Mutations in a nanobody against a Pyrobaculum PaREP1 domain protein

The nanobody covers a mostly helical surface of a PaREP1 domain containing protein from Pyrobaculum. Leucines, valines and isoleucines lie among charged side chains there, next to a loop that follows one of the helices. All three CDR loops of the binder reach this surface, as does part of its framework.

Target sequence: MDIVLEKPWKNLKEYVKARLDEAVVELRLALVLLAEGYTRNAAGKAFQAFKSYLAAVAGEQRDKLAASFKDVDRIIAYMPTRAVAKISSTLGLEREGRIALALHQYQYNGPDPEGVMSLYPDRESAKNDICWLAKRLMELIGTEIDTYIKVCNST

Starting nanobody: QVQLVESGGGLVQAGGSLRLSCAASGRTDDIYAMGWFRQAPGKEREFVAVVYTGSGITDYAHSVKGRFTISRDNAKNTVYLQMNSLKPEDTAVYYCAVRVIGDLLRRNYYWGQGTQVTVSS

Predicted starting complex, target first:
């Protein structure tokens, strides 16, 4: 994953596979950070894992997105944060997209008991959504990560 | 459009080893993940192990971690499951499964027919 990422218009299959590998790597990192108590960093990696997965799906579903974006190939290739909500909604991943964007906000703003700068009043509420998104990503990608069980199944 | 052929199942005593193989054909360039699931009688099919064809990253179910090893040969069309230190609880039908690009939102697996593994006391 440290080599040059092919552009989707040059080699779509390799682009999609590379983004899926990236999603797995980012998700594993999110769970390691969560296990160590770094909830802001874990939220950031969970958001990045979702974006990588979304880029893979967007590559496959280019025609669905082409009606909604002027430069759809560039949007797929770079997956800018500003496009995540619309792409997620178009592809049937609206709930996942909303939670990923909330976690992105939490990465920068941290816990906010008054709810001004973040949807998460405390670290535990952020952890719950990190765990929810991680489980969804494991289902969507088709994997199980041992760190998830150790961190998220503490009920 | 993807065909999977498993082999290597059988009867083995507890503490023994088996190696399962699964050969894939058709659409093999589309495969991004190859893995194994198992199903004991009266239970739901459960995940065992996966390998990602691009990165070679592997993941395991907690119950088999440290005892089972998934691997893929250089031809990229065959996946193996080395099962060591087998327990009676590992008794199940083992299914080879693959995921392909082009089906990401459907989350469909292509499945083999299964191979029986029986671990006797």
């Amino acid at each position: 994953m440290d080599i040059v990422l092919e552009k989707p218009w040059k080699n779509l299959k390799e682009y999609v596979k590379a983004r899926l590998d990236e999603a797995v790597v980012e998700l594993r990192l999110a769970l390691v950070l969560l296990a160590e108590g770094y909830t802001r960093n874990a939220a950031g990696k969970a958001f990045q894992a979702f974006k990588s997965y979304l880029a893979a799906v967007a590559g496959e579903q280019r025609d669905k997105l082409a009606a909604s974006f002027k430069d759809v190939d560039r949007i797929i290739a770079y997956m800018p944060t500003r496009a995540v909500a619309k792409i997620s909604s178009t592809l049937g991943l609206e709930r996942e997209g909303r939670i990923a964007l909330a976690l992105h906000q939490y990465q920068y703003n941290g816990p906010d008991p008054e709810g001004v700068m973040s949807l998460y009043p405390d670290r535990e509420s952020a952890k719950n959504d990190i765990c929810w998104l991680a489980k969804r990503l494991m289902e969507l990608i088709g994997t199980e990560i041992d760190t998830y069980i150790k961190v998220c199944n503490s009920t | 459009q993807v065909q999977l052929v498993e082999s290597g199942g059988g009867l083995v005593q507890a503490g023994g080893s088996l190696r399962l193989s699964c050969a894939a054909s058709g659409r093999t360039d589309d495969i991004y993940a190859m893995g194994w699931f198992r199903q004991a009688p009266g239970k739901e099919r459960e995940f065992v192990a996966v390998v990602y064809t691009g990165s070679g990253i592997t993941d395991y179910a907690h119950s088999v971690k440290g005892r089972f090893t998934i691997s893929r040969d250089n031809a990229k069309n065959t996946v193996y499951l080395q099962m060591n230190s087998l327990k009676p609880e590992d008794t199940a039908v083992y299914y080879c499964a693959v995921r392909v690009i082009g089906d990401l939102l459907r989350r469909n697996y292509y499945w083999g027919q299964g191979t029986q593994v029986t671990v006797s006391s």

Structures and outcomes are computed rather than measured, with binding changes reflecting how a prediction model rates each variant's interface. Numbering runs sequentially along each chain, not by an antibody scheme. All mutations are in the binder, and each variant is built on and compared with the template, the best design so far.

1. D30G, L104Q and L105I together rank far lower than the starting design. In the template, D30 in CDR1 forms a salt bridge with target K13. In CDR3, L104 nestles among target L20, A56, V57 and E60, while L105 lies against target V57 and Q61. The variant cannot be placed reliably, so its contacts are unknown. Losing a charge pair and putting a polar amide into a largely nonpolar site are both plausible costs.

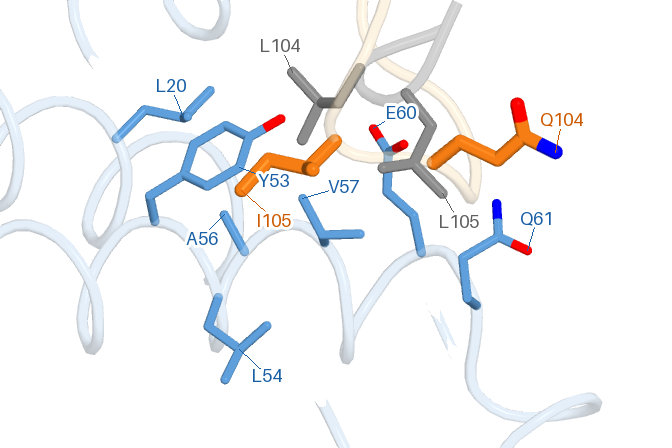
L104Q and L105I laid onto the template's pose near target L20, V57, E60 and Q61, with old side chains gray, new ones orange and target residues blue. Only one of the repeated predictions is pictured each time, with dashes for its possible hydrogen bonds; some don't hold up in repeat predictions, and the text doesn't count them.

2. S55T, L104E and R107T are predicted to diminish binding sharply. In CDR2, T55 keeps the serine's backbone hydrogen bond to target D21. E104, however, leaves the leucine's site and only grazes target K64, and T107 gives up the arginine's contact with target L140. A carboxylate is costly to bury, which makes L104E a likely cause, although the mutations are not separated.

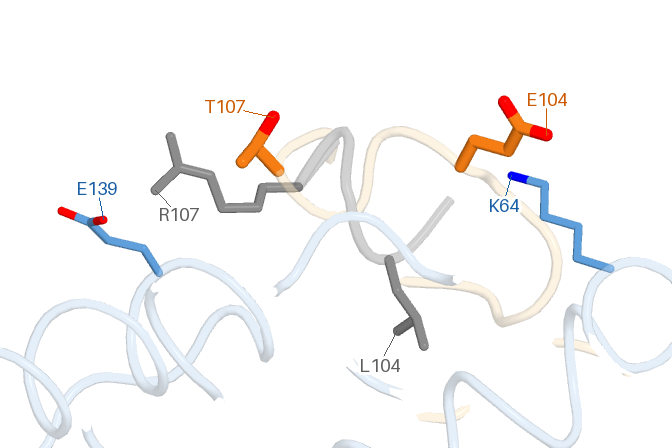
L104E and R107T near target K64 and E139, with the old binder laid onto the new pose.

3. With I101L, L104A and L105G, predicted affinity falls steeply. The template's I101 rests against target K13, V16 and K17, forming a hydrophobic stretch of CDR3 with L104 and L105. The variant has no dependable bound position. Alanine and glycine remove much of that stretch's bulk, probably leaving too little to seat the loop against the helices.

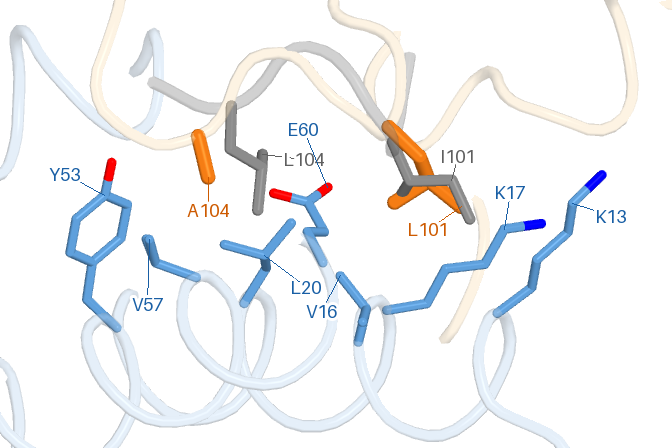
L104A and I101L with target K13, V16, K17, L20 and V57.

4. R107G is predicted to be tolerated, with no gain, and the template stays. This CDR3 arginine touches target L140 but also brings its positive charge close to target R136. Glycine makes no lasting contact. The lost packing and the relieved repulsion may cancel, or both may be minor.

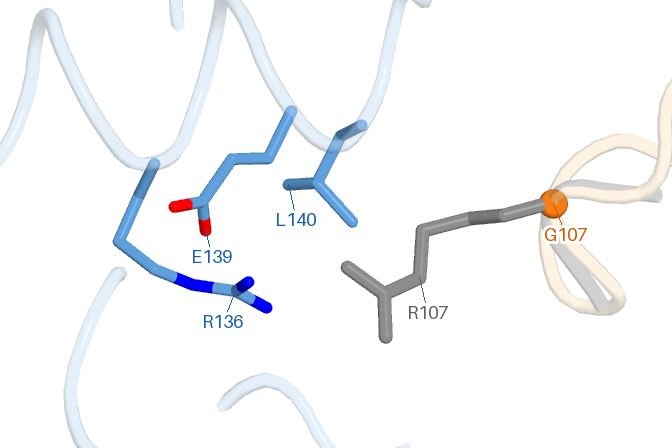
R107G beside target R136, E139 and L140.

5. Y52L, T53L and G54N, all in CDR2, are predicted to boost binding, and this variant becomes the template. L52 keeps the tyrosine's contact with target V24 but loses its hydrogen bond to target T143. Residue 53 has no regular target partner before or after. N54 leans on target K17, whereas glycine only brushed target D21. Nearby, binder V50 and D59 gain contacts with target T143 and E144, respectively. A closer fit to that target loop may outweigh the lost bonding, but no single mutation can take the credit.

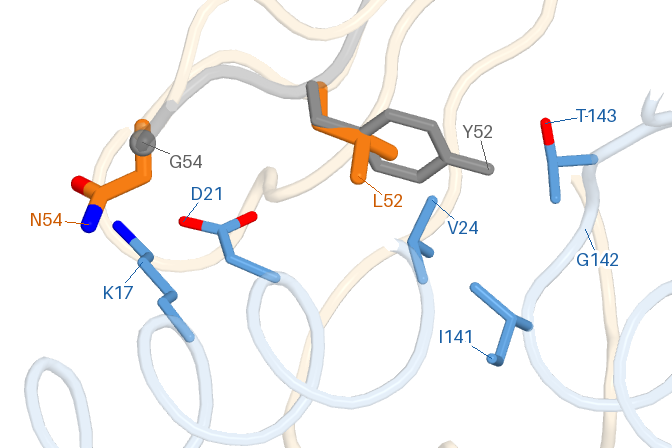
Y52L and G54N with target K17, D21, V24 and T143.

6. R107Y ranks about level with the new template and is not kept. Tyrosine preserves the contact with target L140 while removing the like charge near target R136. Since neither a ring nor a glycine shifts the outcome, this position seems to contribute little.

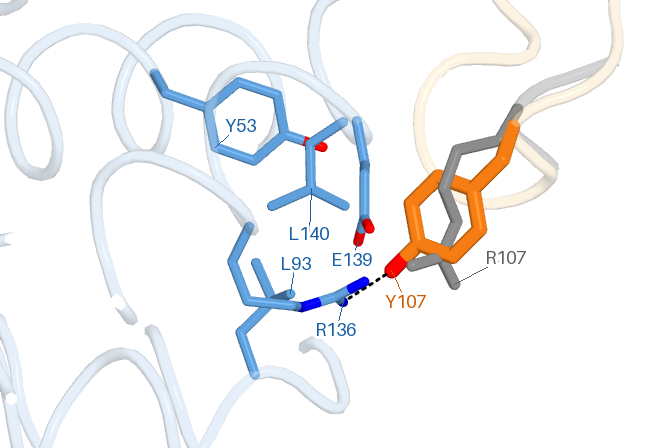
R107Y among target Y53, L93, R136 and L140.

7. N54G leaves predicted affinity essentially unchanged, so the template retains N54. Restoring glycine removes the contact with target K17, while binder S55 regains a backbone hydrogen bond to target D21. The asparagine appears dispensable, which points to Y52L, T53L or both as the source of the gain in variant 5.

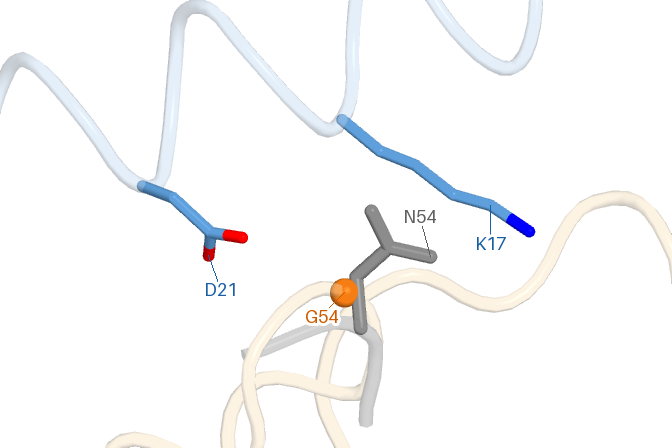
N54G next to target K17 and D21.

8. The combination of I31Y, G102T and L104F is predicted to be severely damaging. Residue 31 only skims target K17 in either form. F104 stays in the leucine's site and also reaches target V16 and Y53, but the backbone hydrogen bonds from binder positions 102 and 104 to target E60 disappear. The added bulk may displace the CDR3 backbone, so touching more of the target need not mean fitting it better.

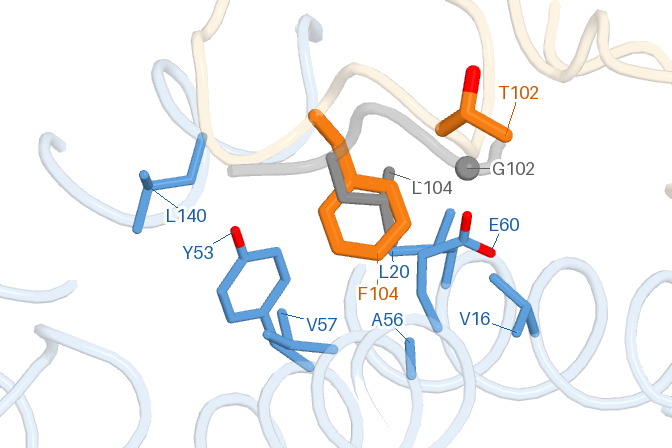
L104F and G102T with target V16, L20, Y53, V57 and E60.

9. S55N, L105G and R107Y are expected to reduce affinity greatly. N55 still touches target D21 but lacks the serine's hydrogen bond. G105 trades the leucine's packing against target V57, Q61 and L93 for a backbone hydrogen bond to target Y53, and Y107 lies against target E139. R107Y alone was neutral, so suspicion falls on the other two mutations or on the combination.

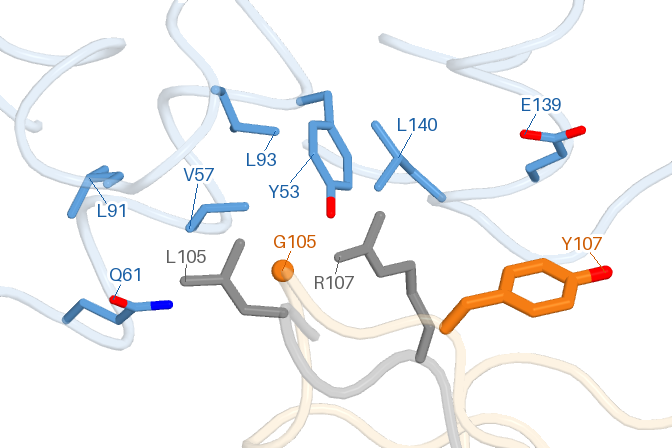
R107Y and L105G with target Y53, V57, Q61, L93 and E139.

10. The variant carrying R99I, G102T and Y109L ranks far lower. In the template's CDR3, R99 donates a hydrogen bond to the backbone of target L140, and G102 bonds to target E60. Both links vanish and the nanobody docks differently, with I99 on target V25 and L109 on target D21 and E22. Isoleucine cannot replace the arginine's polar contact, which may help hold the original orientation.

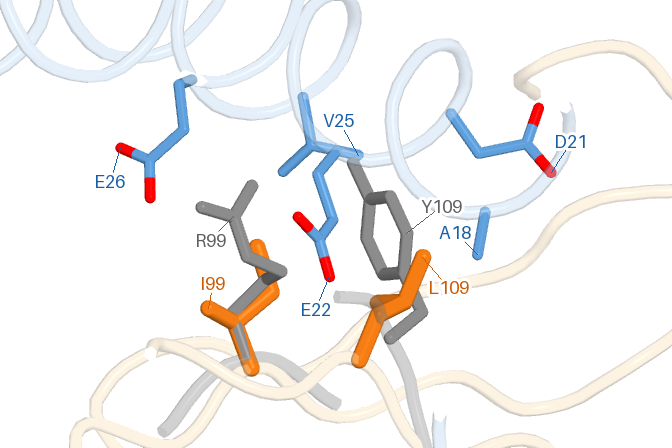
R99I and Y109L near target D21, E22 and V25, with the old binder laid onto the new pose.

11. After D59Q, predicted affinity holds steady and the template is unchanged. The CDR2 aspartate forms a salt bridge with target R28 and a hydrogen bond to target T143. Glutamine loses both and lies along target E144 and I145. The charge pair may be worth little more than the interactions with water that it replaces.

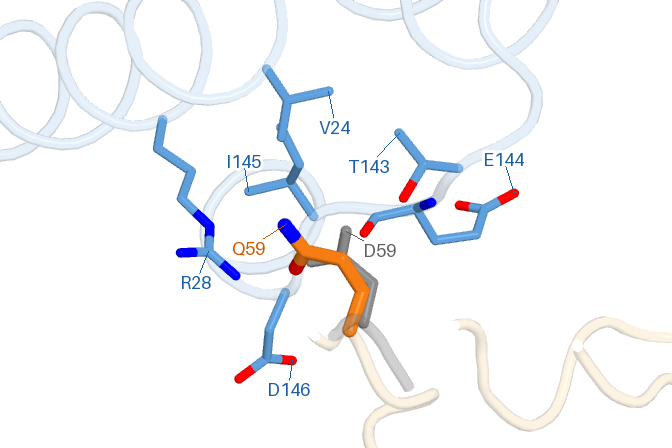
D59Q with target R28, T143, E144 and I145.

12. Y32R is predicted to diminish binding severely. The CDR1 tyrosine sits against target L20 and I141 and hydrogen-bonds to the latter's backbone. Arginine keeps that bond and the contact with target L20, but no longer packs against target I141. As the only mutation, it accounts for the drop. A flexible, charged chain is presumably a poor substitute for a flat ring between these nonpolar residues.

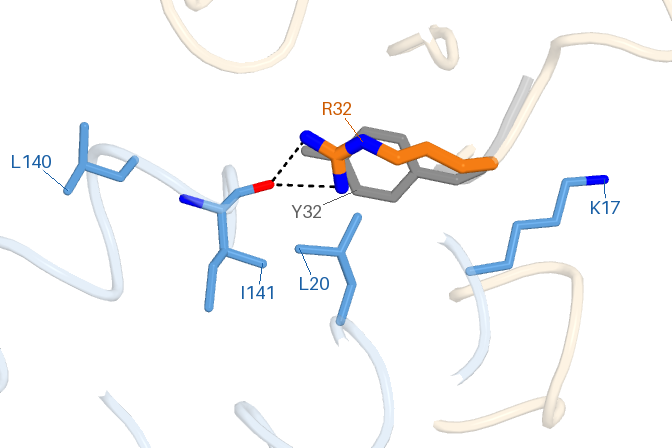
Y32R with target K17, L20, L140 and I141.

13. L52F is expected to enhance affinity and is carried into the template. Leucine reaches only target V24, whereas phenylalanine spans target V24, I141 and T143. Elsewhere, binder N54 gains a hydrogen bond to target E14, and binder H62 meets target D146. The broad, nonpolar ring seems to fill the space between the target's helix and loop more completely.

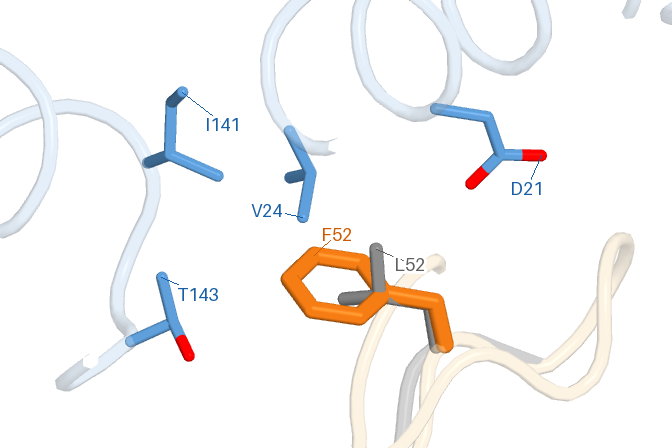
L52F with target V24, I141 and T143.

14. G102T ranks about the same as the template and is set aside. Threonine makes only glancing contact with target E60, and the backbone hydrogen bonds to it from binder positions 102 and 104 are lost. Those bonds therefore look dispensable. Although the template has since changed, this shifts suspicion toward I31Y or L104F in variant 8, and toward R99I or Y109L in variant 10.

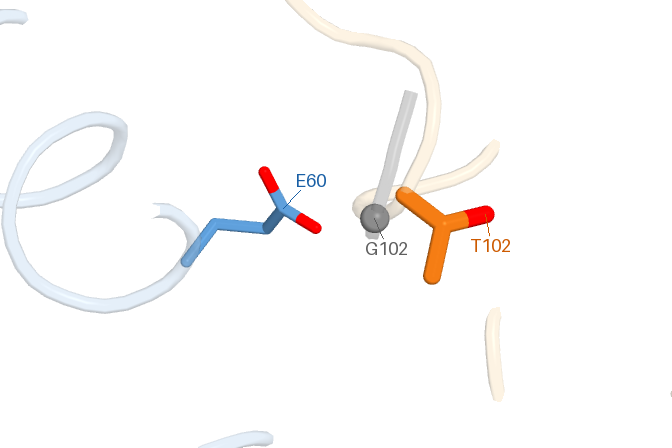
G102T beside target E60.

15. L105Q is predicted to be tolerated, without displacing the template. Leucine touches target V57, Q61 and L93. Glutamine keeps the first of these and adds a hydrogen bond to the backbone of target L91. The site evidently accepts a polar side chain of similar size, perhaps because the new bond offsets the lost packing.

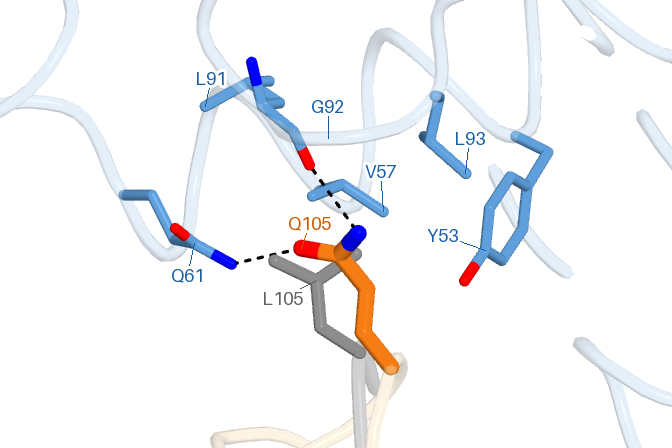
L105Q with target V57, Q61, L91 and L93.

16. With Y32W, R99S and D103E, predicted affinity falls. W32 still covers target L20 and I141 but loses the tyrosine's hydrogen bond. R99 bonds to the backbone of target E139, L140 and I141 at a helix end, where exposed carbonyls suit a positive hydrogen-bond donor, and the short serine makes no stable contact. E103 gains a backbone hydrogen bond to target E60. The losses at the helix end are the likeliest explanation.

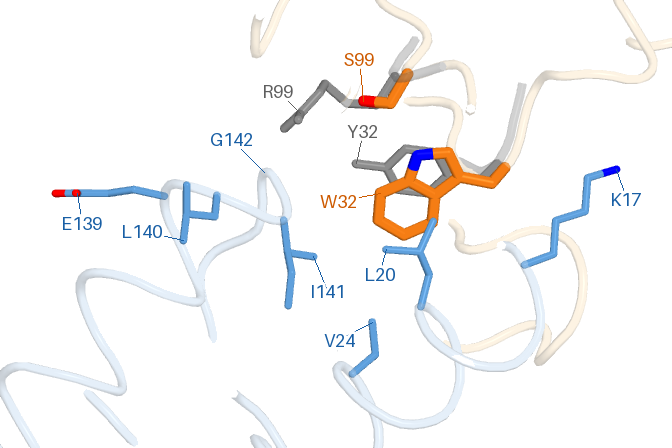
Y32W and R99S with target L20, E139, L140 and I141.

17. R99K, I101V and L105F together rank lower than the template. K99 remains against target I141 and G142 but makes none of the arginine's hydrogen bonds to the backbone. V101 keeps the isoleucine's partners, while F105 leaves target V57 and L93 and touches target Q61 and L91. Positive charge alone may be insufficient at position 99, though the altered packing could also contribute.

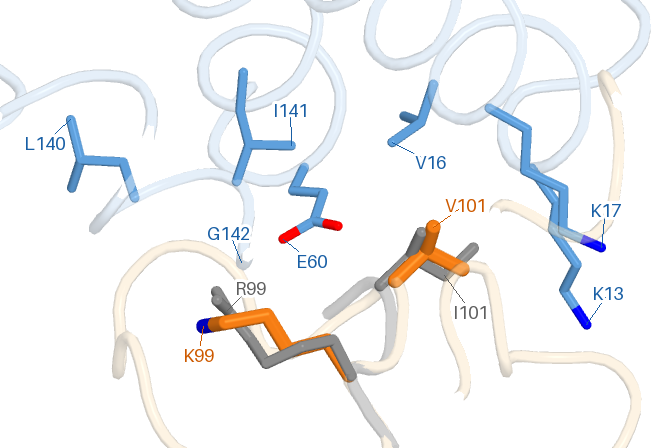
I101V and R99K with target K13, V16, K17, I141 and G142.

18. D30Y has no appreciable effect on predicted binding and is not adopted. The salt bridge to target K13 gives way to tyrosine packing against the same lysine. Neighboring binder D29 takes over the charge pairing, which may explain why the exchange costs so little.

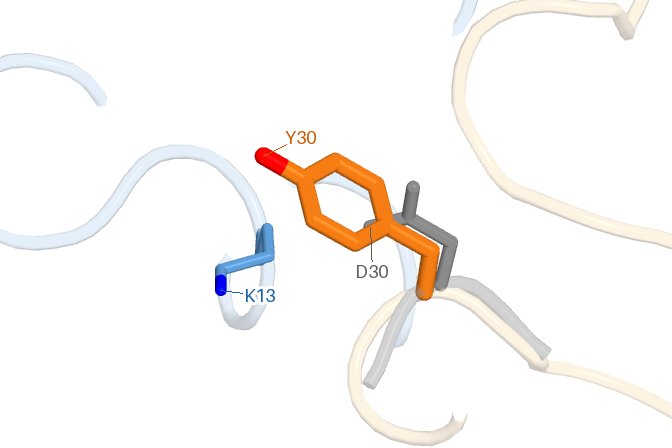
D30Y beside target K13.

The best design overall is variant 13, which differs from the start by Y52F, T53L and G54N. It ranks far higher than the starting nanobody, and its interface is predicted with confidence.

Final nanobody: QVQLVESGGGLVQAGGSLRLSCAASGRTDDIYAMGWFRQAPGKEREFVAVVFLNSGITDYAHSVKGRFTISRDNAKNTVYLQMNSLKPEDTAVYYCAVRVIGDLLRRNYYWGQGTQVTVSS

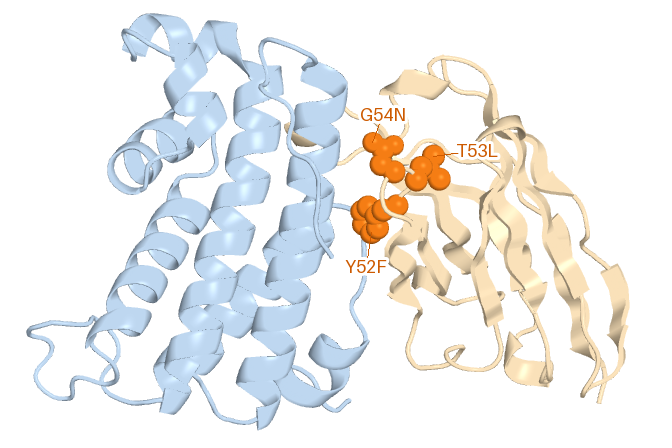
The final complex, with the target pale blue, the binder pale orange and the side chains from Y52F, T53L and G54N as orange spheres.

The predictions favor a binder that covers this target's nonpolar residues with closely fitting side chains. The clearest evidence is for phenylalanine at binder position 52, against target V24, I141 and T143, and tyrosine at position 32, against target L20 and I141. The predictions also appear to favor arginine at 99, bonding to the helix end at target E139 to I141, and leucine at 104, among target L20, A56 and V57. Every variant that changes either ranks lower, although neither is changed alone. Binder I101 and L105 extend the packing, with glutamine acceptable at 105.

There is more freedom at binder positions 30, 54, 59, 102 and 107, where the single mutations tried leave predicted affinity about the same, even when a salt bridge or hydrogen bond is lost. The changes to avoid are arginine at 32 and, on the less direct evidence of combined mutations, loss of the arginine at 99, a polar, charged, small or aromatic replacement at 104, and glycine at 105.